The target is a TfoX N-terminal domain-containing protein from Rhodobacterales.

Target sequence: MAYDDGMAAQLRDDLGDLEGLREVKMFGGLCFMWRGNMLCGAHGQNGGGGLMRVGKDWHARALSLPGVRPMAMTGRSMTGFVDLDETAMGDDTVRAAALAMAKEFVGALPAK

Starting minibinder sequence: SLTMQEQGRLEVKKFVKKNGVPKDKADEILSGIDEHYKKNPELNKPDAAAFKRLLAFLWKLIILILDD

Here is the predicted structure of the unmutated complex.
Amino acid sequence: MAYDDGMAAQLRDDLGDLEGLREVKMFGGLCFMWRGNMLCGAHGQNGGGGLMRVGKDWHARALSLPGVRPMAMTGRSMTGFVDLDETAMGDDTVRAAALAMAKEFVGALPAK
Amino acid sequence: SLTMQEQGRLEVKKFVKKNGVPKDKADEILSGIDEHYKKNPELNKPDAAAFKRLLAFLWKLIILILDD
């Protein structure tokens, strides 16, 4: 399923101040790469969502937020990735908290 | 008449070539596809819904492997 244009626009707006941000489209999803590292994305899977790469240390705390769930794929764990459903993506407080976690984790990674 | 596995491998090879994916990462992605259909042979039947599910799987697989 293709990602929601509204979710993509919201993420672009949220991330407009970041230098070194690049968008990659692939397989119907959207990835935001920050200095060469995956930061977050938008997808159309299971009703759509916003993927956030919060990292291992934030994983459990991010999952405590309403509308935030593990990102799963058949046969593999995606530890460190969480998925914000439509309600969470539309909630400015929840979305900002998840993005702050993702920025902190990804911002500490070596540039690629 | 291509299986979902064969279609997935073709899609990944196109992505790898277009984006200059290193060989070790490309091999890892291709192995992930092969493992998926070996463990879930019923998913290999081609149809339009199966193709959409394949693309969703590839998006997640590639994110996981390339950000590793």

Every structure and binding outcome here comes from computational prediction, not from measurement.

## Variant 1: K60I

We begin with K60I, which is predicted to weaken binding greatly. The binder's K60, on helix 3, lies against target M71, M73 and M78, and it hydrogen bonds to target Q45 and the backbone of A72. Isoleucine keeps the methionine contacts but gives up the hydrogen bonds, and binder H36 loses touch with target T74. The cost could come from the missing bonds or from isoleucine's shape, and this comparison cannot separate them. The starting sequence remains our working design.

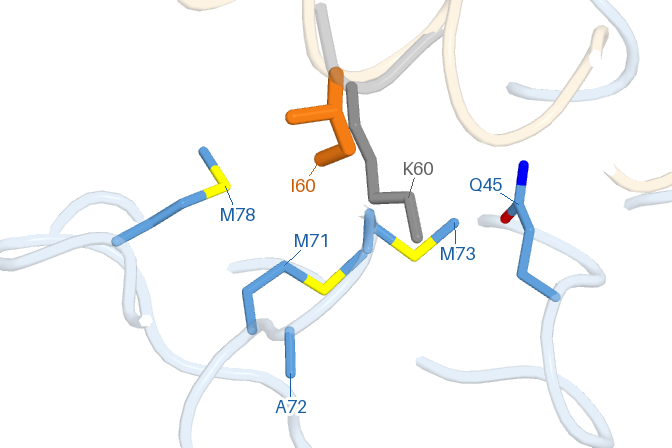
K60I, with the old side chain in gray, the new one in orange, and target Q45, M71, A72, M73 and M78 in blue. Dashes in these pictures mark polar contacts in a single prediction; the description keeps to bonds found in a majority of the models.

## Variant 2: L61V+D67Y

L61V+D67Y is predicted to be neutral. Valine touches target M73 as leucine does. Near the end of helix 3, tyrosine trades aspartate's salt bridge with target R53 for nonpolar contact with target V24, M26 and M33, while binder D68 takes over the pairing with R53. Gains and losses may cancel, and we keep neither change.

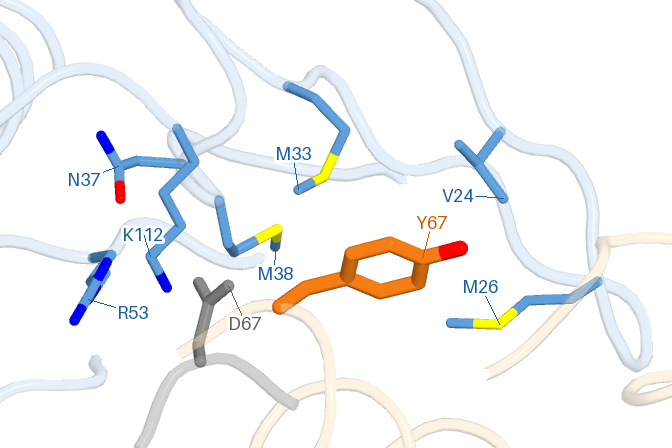
D67Y among target V24, M26, M33, M38 and R53.

## Variant 3: D67S

Now take D67S alone, which is predicted to improve binding. Serine retains the backbone hydrogen bond to target R53 but loses the salt bridge and the contacts with target M38. Meanwhile, binder I63 gains contact with target L51. The contacts do not readily explain the gain, though a smaller residue may let the helix settle more comfortably. S67 enters the working design.

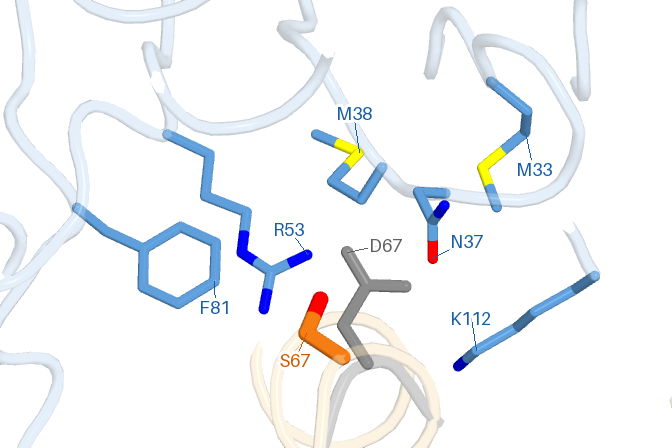
D67S beside target M38, R53 and F81.

## Variant 4: W59V+L61E

Together, W59V+L61E are predicted to impair binding severely. Look at how far the tryptophan reaches from helix 3: it spans target M26, G29, C31, A42, H43 and L51. Valine meets only target M26 and F27. At binder position 61, glutamate exchanges leucine's packing against target M73 and R76 for a hydrogen bond to T74 and a salt bridge with R76. Losing the broad ring is the likelier cause, though both changes could contribute. We keep neither.

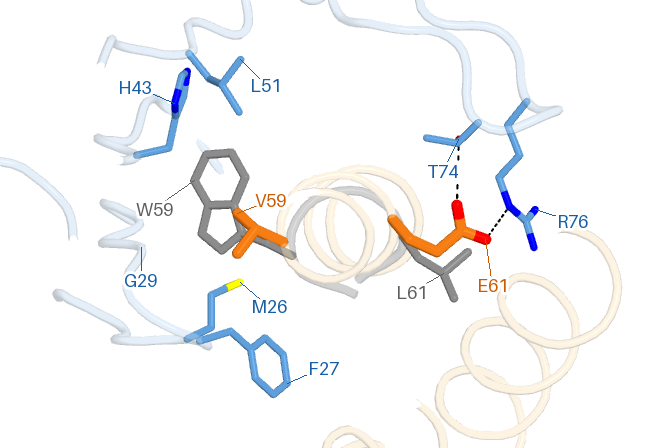
W59V+L61E with target M26, F27, H43, L51, T74 and R76.

## Variant 5: L58Q+I63V

The helix 3 pair L58Q+I63V is predicted to be deleterious. Glutamine still rests against target F27, but it offers that ring a polar group in place of leucine's hydrocarbon. Valine holds on to target M38, L51 and F81 while losing isoleucine's reach to M26 and C31. Either change could thin the hydrophobic interface, and the working design stays as it is.

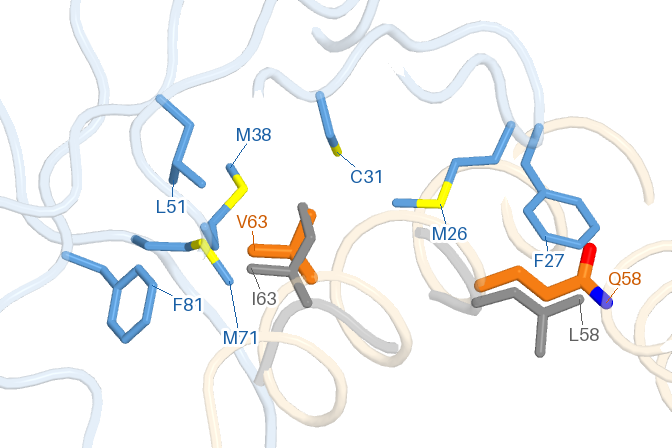
L58Q+I63V near target M26, F27, C31, M38, L51 and F81.

## Variant 6: K60L+D68Q

K60L+D68Q is predicted to strengthen binding. Leucine gives up lysine's hydrogen bonds and stays against target M71, M73 and M78. Binder W59 gains target G41, although binder L61 loses target M73. At the binder's tail, residue 68 only grazes target K112 before and after.

Recall that isoleucine at position 60 loses the same hydrogen bonds and touches the same methionines, so shape may be what matters. Leucine branches farther from the backbone and generally suits a helix better. That is an inference, since binder positions 67 and 68 also differ between those variants. We carry both changes forward.

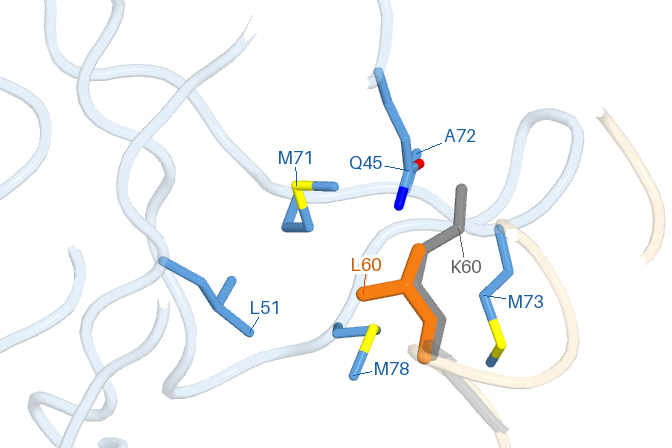
K60L with target Q45, M71, A72, M73 and M78.

## Variant 7: K52R

K52R is predicted to leave binding about the same. This helix 3 lysine has no lasting contact with the target, and arginine merely brushes target M1. Swapping positive side chains at the margin seems to matter little, so K52 stays.

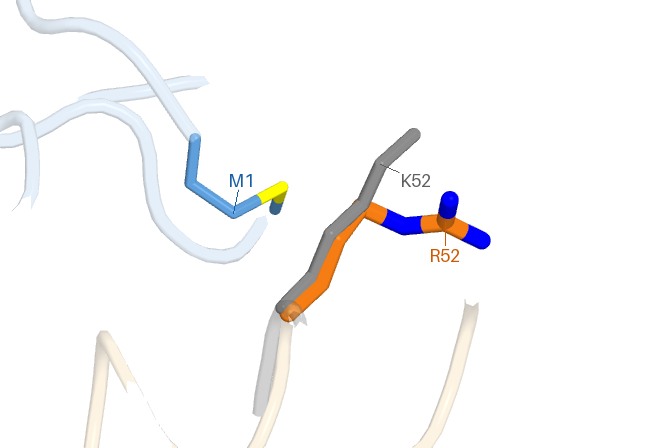
K52R and target M1.

## Variant 8: A56P

Next comes A56P, which is predicted to be neutral. Proline sits against target Q45 just as alanine does, and binder E11 picks up contact with target F27. You might expect proline to disrupt helix 3, but this position appears to tolerate it. We retain alanine.

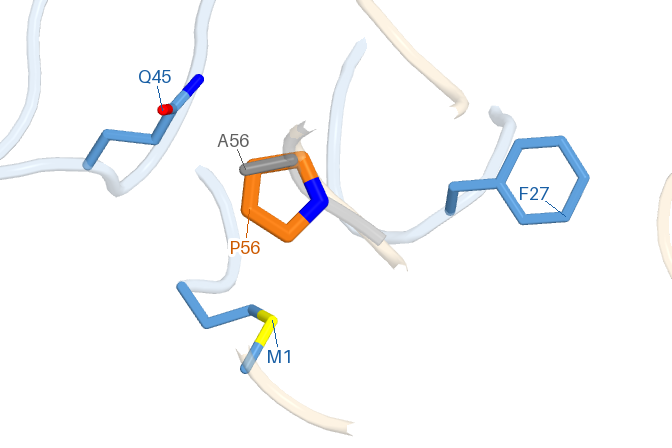
A56P near target M1, F27 and Q45.

## Variant 9: F57V+L58V

The neighboring changes F57V+L58V are predicted to weaken binding. Phenylalanine lies against target M73, which valine hardly reaches, while residue 58 stays on target F27. Binder K39 and N40 take over from H36 at target T74, and binder L66 loses its backbone hydrogen bond to target K112. The valines offer less surface and favor a helix less, either of which could explain the result. Both are set aside.

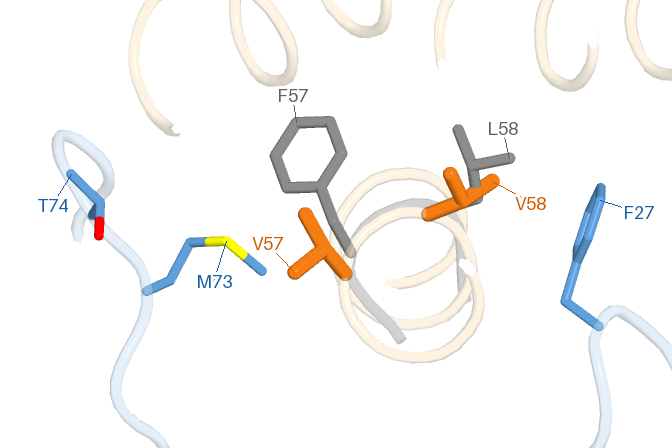
F57V+L58V with target F27, M73 and T74.

## Variant 10: H36S+I63E

H36S+I63E is predicted to be strongly deleterious. In the working design, H36 on helix 2 touches target T74, and I63 nestles among target M26, C31, M38, L51 and F81. The variant cannot be placed reliably on the target, so we have no new contacts to interpret. Burying a charge in that hydrophobic patch would probably be costly, though the serine may contribute too. Neither change is kept.

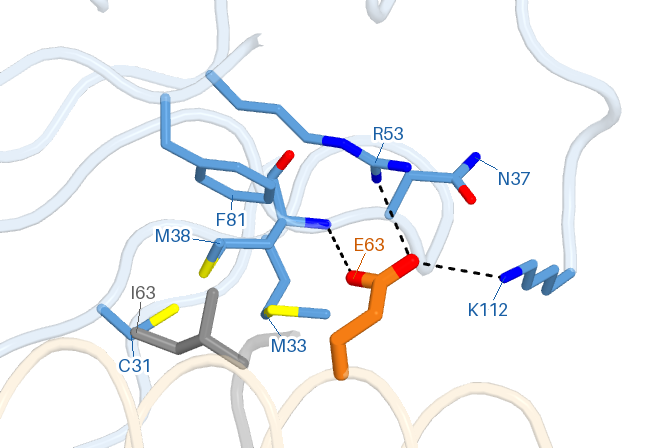
I63E with target C31, M38, R53 and F81.

## Variant 11: K52V

With K52V, predicted binding is essentially unchanged. Lysine has no steady partner, and valine only skims target M1. Elsewhere, binder E11 meets target F27 and binder L61 meets target M73, to no evident benefit. Position 52 seems not to need its charge, but we leave it as lysine.

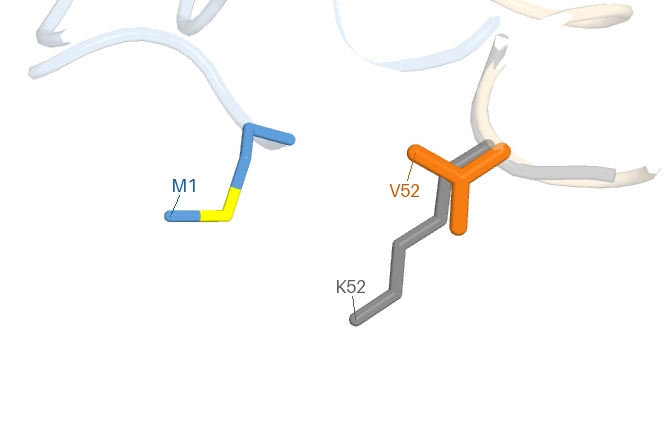
K52V beside target M1.

## Variant 12: E11Y+L55Y

Introducing tyrosines with E11Y+L55Y is predicted to be neutral. On helix 1, Y11 leans against target F27, which glutamate scarcely reaches. On helix 3, Y55 takes over leucine's contact with the same ring. Perhaps F27 is already covered well enough that more aromatic surface adds little. The working design is unchanged.

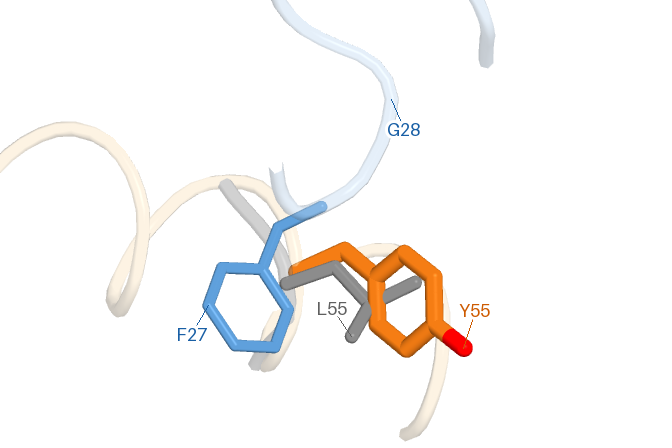
L55Y next to target F27 and G28.

## Variant 13: W59F+L60Q

W59F+L60Q is predicted to impair binding. Phenylalanine preserves much of the tryptophan's footprint but misses target G41 and A42. Glutamine hydrogen bonds to target Q45 and keeps M71, yet gives up leucine's contacts with M73 and M78. The new bond apparently cannot make up for reduced packing across the two positions. We keep W59 and L60.

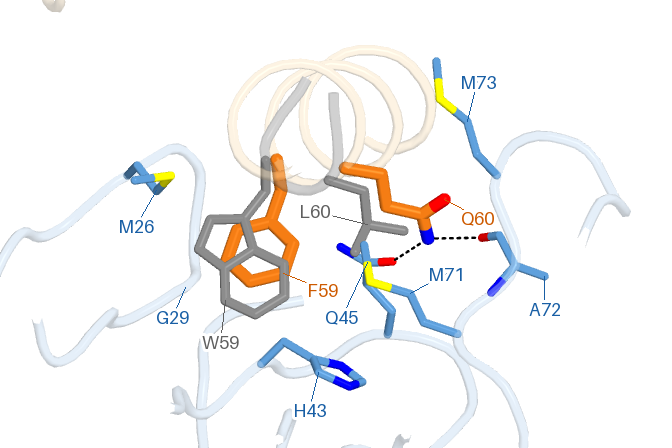
W59F+L60Q among target M26, G29, H43, Q45, M71 and M73.

## Variant 14: F15Y+W59L

The combination F15Y+W59L is predicted to weaken binding. On helix 1, tyrosine maintains phenylalanine's contacts with target M26 and F27. Leucine retains only target M26 and G29 from the tryptophan's site. Binder L55, I63 and L64 also lose target F27, M26 and M78, respectively. That pattern points toward W59L without isolating it, and neither change goes forward.

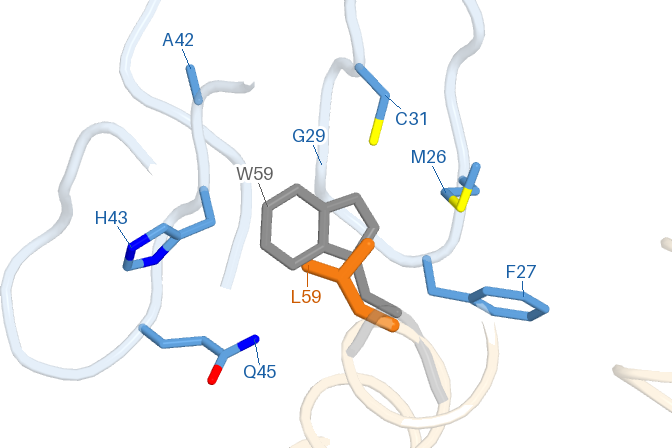
W59L with target M26, G29, C31, A42 and H43.

## Variant 15: L58A+I63F

Now consider L58A+I63F, which is predicted to be deleterious. Alanine still touches target F27, with less surface to offer than leucine. Phenylalanine occupies isoleucine's patch, gaining target C40 but losing M26, and binder H36 and L66 lose their contacts with target T74 and K112. The bulkier ring may shift the binder, or the alanine may be too small. We pass over both.

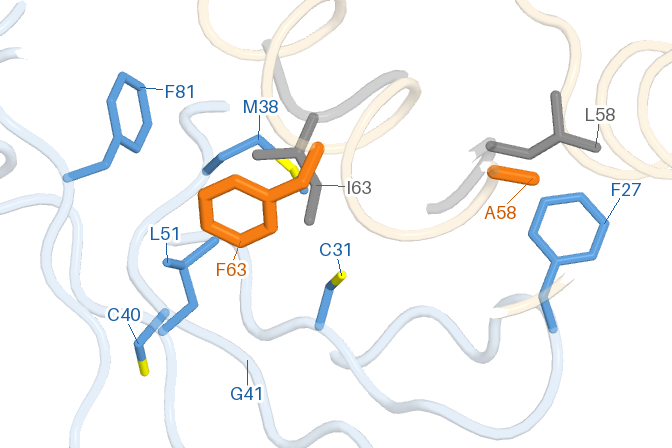
L58A+I63F near target F27, C31, M38, C40, L51 and F81.

## Variant 16: W59L+L60I

W59L+L60I is predicted to weaken binding greatly. Of the tryptophan's partners, leucine keeps only target M26. Isoleucine still meets target M71, M73 and M78, while binder H36 loses target T74, as it does with K60I. The drop is larger than for F15Y+W59L, which fits the idea that isoleucine at position 60 carries its own cost. The working design stands.

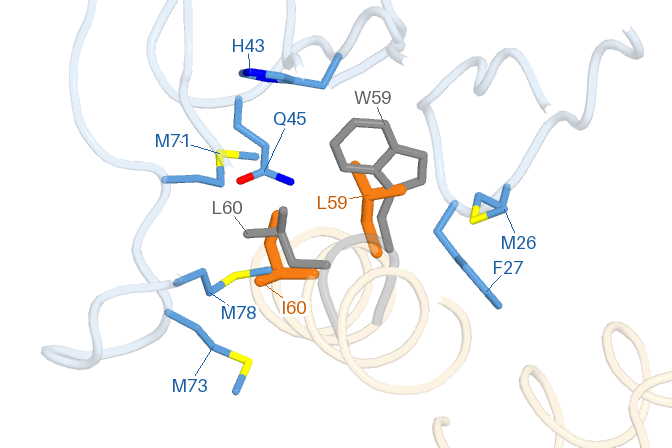
W59L+L60I with target M26, H43, M71, M73 and M78.

## Variant 17: N19E+I62V

The pair N19E+I62V is predicted to be beneficial. On helix 1, asparagine has no regular partner, whereas the longer, negatively charged glutamate forms a salt bridge with target R22. On helix 3, valine preserves isoleucine's contacts with target M26 and F27. Binder F15 also gains target V24. The salt bridge is an appealing explanation, but the smaller valine may help the fit as well. Both join the working design.

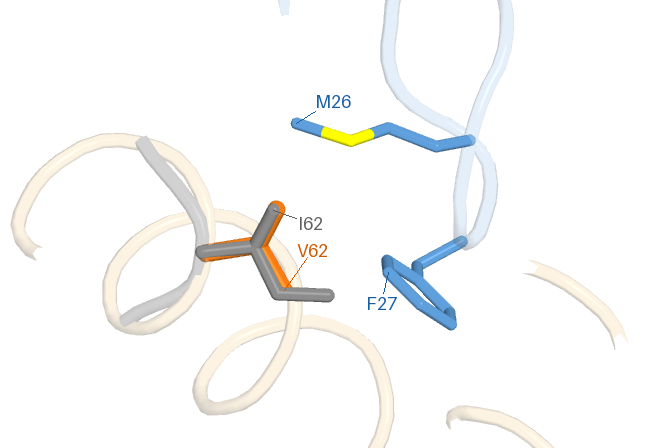
I62V against target M26 and F27.

## Variant 18: L55M+A56L

L55M+A56L is predicted to make little difference to binding. Methionine replaces leucine against target F27, and L56 extends to target H43 while keeping alanine's contact with Q45. Binder V12 and W59 also gain contact with target F27. So added contact need not mean stronger predicted binding, and we adopt neither change.

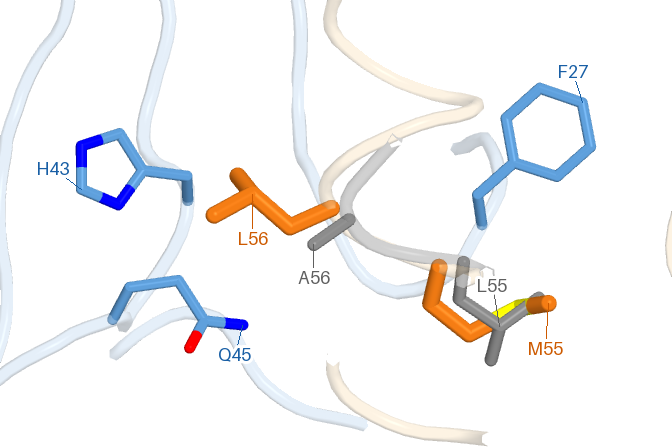
L55M+A56L with target F27, H43 and Q45.

## Variant 19: K18E

The charge reversal K18E is predicted to be neutral. Lysine, on helix 1, hydrogen bonds to the backbone of target K25, while glutamate finds no stable contact. That bond appears dispensable, perhaps because water can replace it. We retain K18.

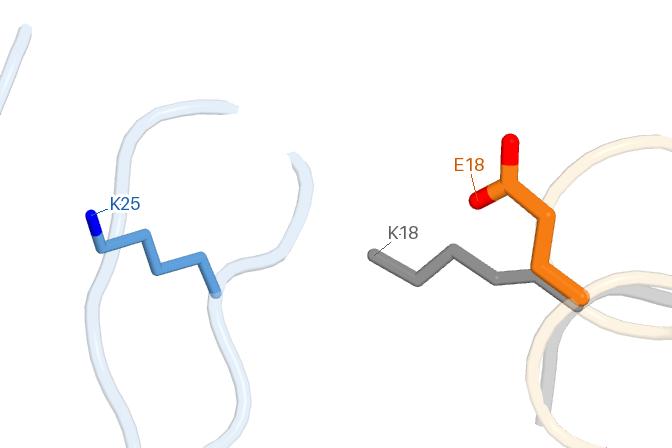
K18E beside target K25.

## What the predictions favor

The best design overall carries N19E+K60L+I62V+D67S+D68Q. Together these changes are predicted to strengthen binding greatly over the start, and the interface is modelled with confidence.

Final sequence: SLTMQEQGRLEVKKFVKKEGVPKDKADEILSGIDEHYKKNPELNKPDAAAFKRLLAFLWLLVILILSQ

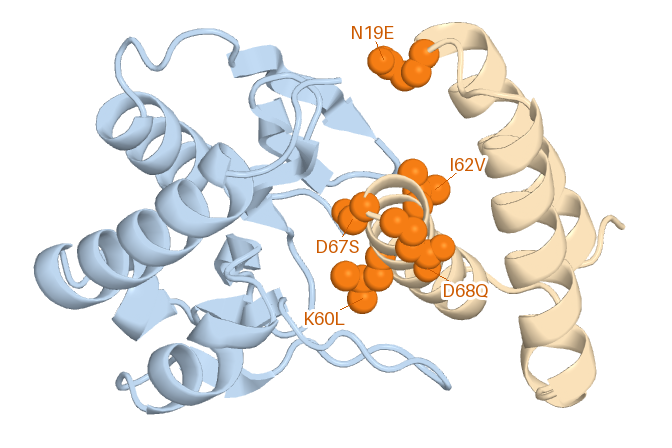
The whole final complex, with the target in pale blue, the binder in pale orange and the side chains that differ from the start as orange spheres.

So what does this target want from a binder? The predictions favor a helix with a well-fitted hydrophobic face. At binder position 59 they favor tryptophan, spread across the target strands bearing M26, C31, H43 and L51. At position 63 they favor isoleucine, reaching target M26, C31, M38, L51 and F81. Every variant replacing either residue is predicted to impair binding, although each includes a second change.

The target's loop of M71, M73 and M78 appears best served by leucine at binder position 60, supported by F57, L61 and L64. Target M26 and F27 are covered by nonpolar binder side chains, including F15, L58 and V62. Around this core, the predictions favor a small serine at binder position 67 and, alongside V62, a glutamate at 19 facing target R22. Binder positions 11, 18, 52, 55 and 56 tolerate the changes tried.

The predictions argue against a smaller side chain at position 59, isoleucine or glutamine at 60, and a charged, smaller or bulkier residue at 63. They also caution against trimming 57 and 58 or making 58 polar. Above all, they favor keeping the hydrophobic core intact over trading it for new polar bonds.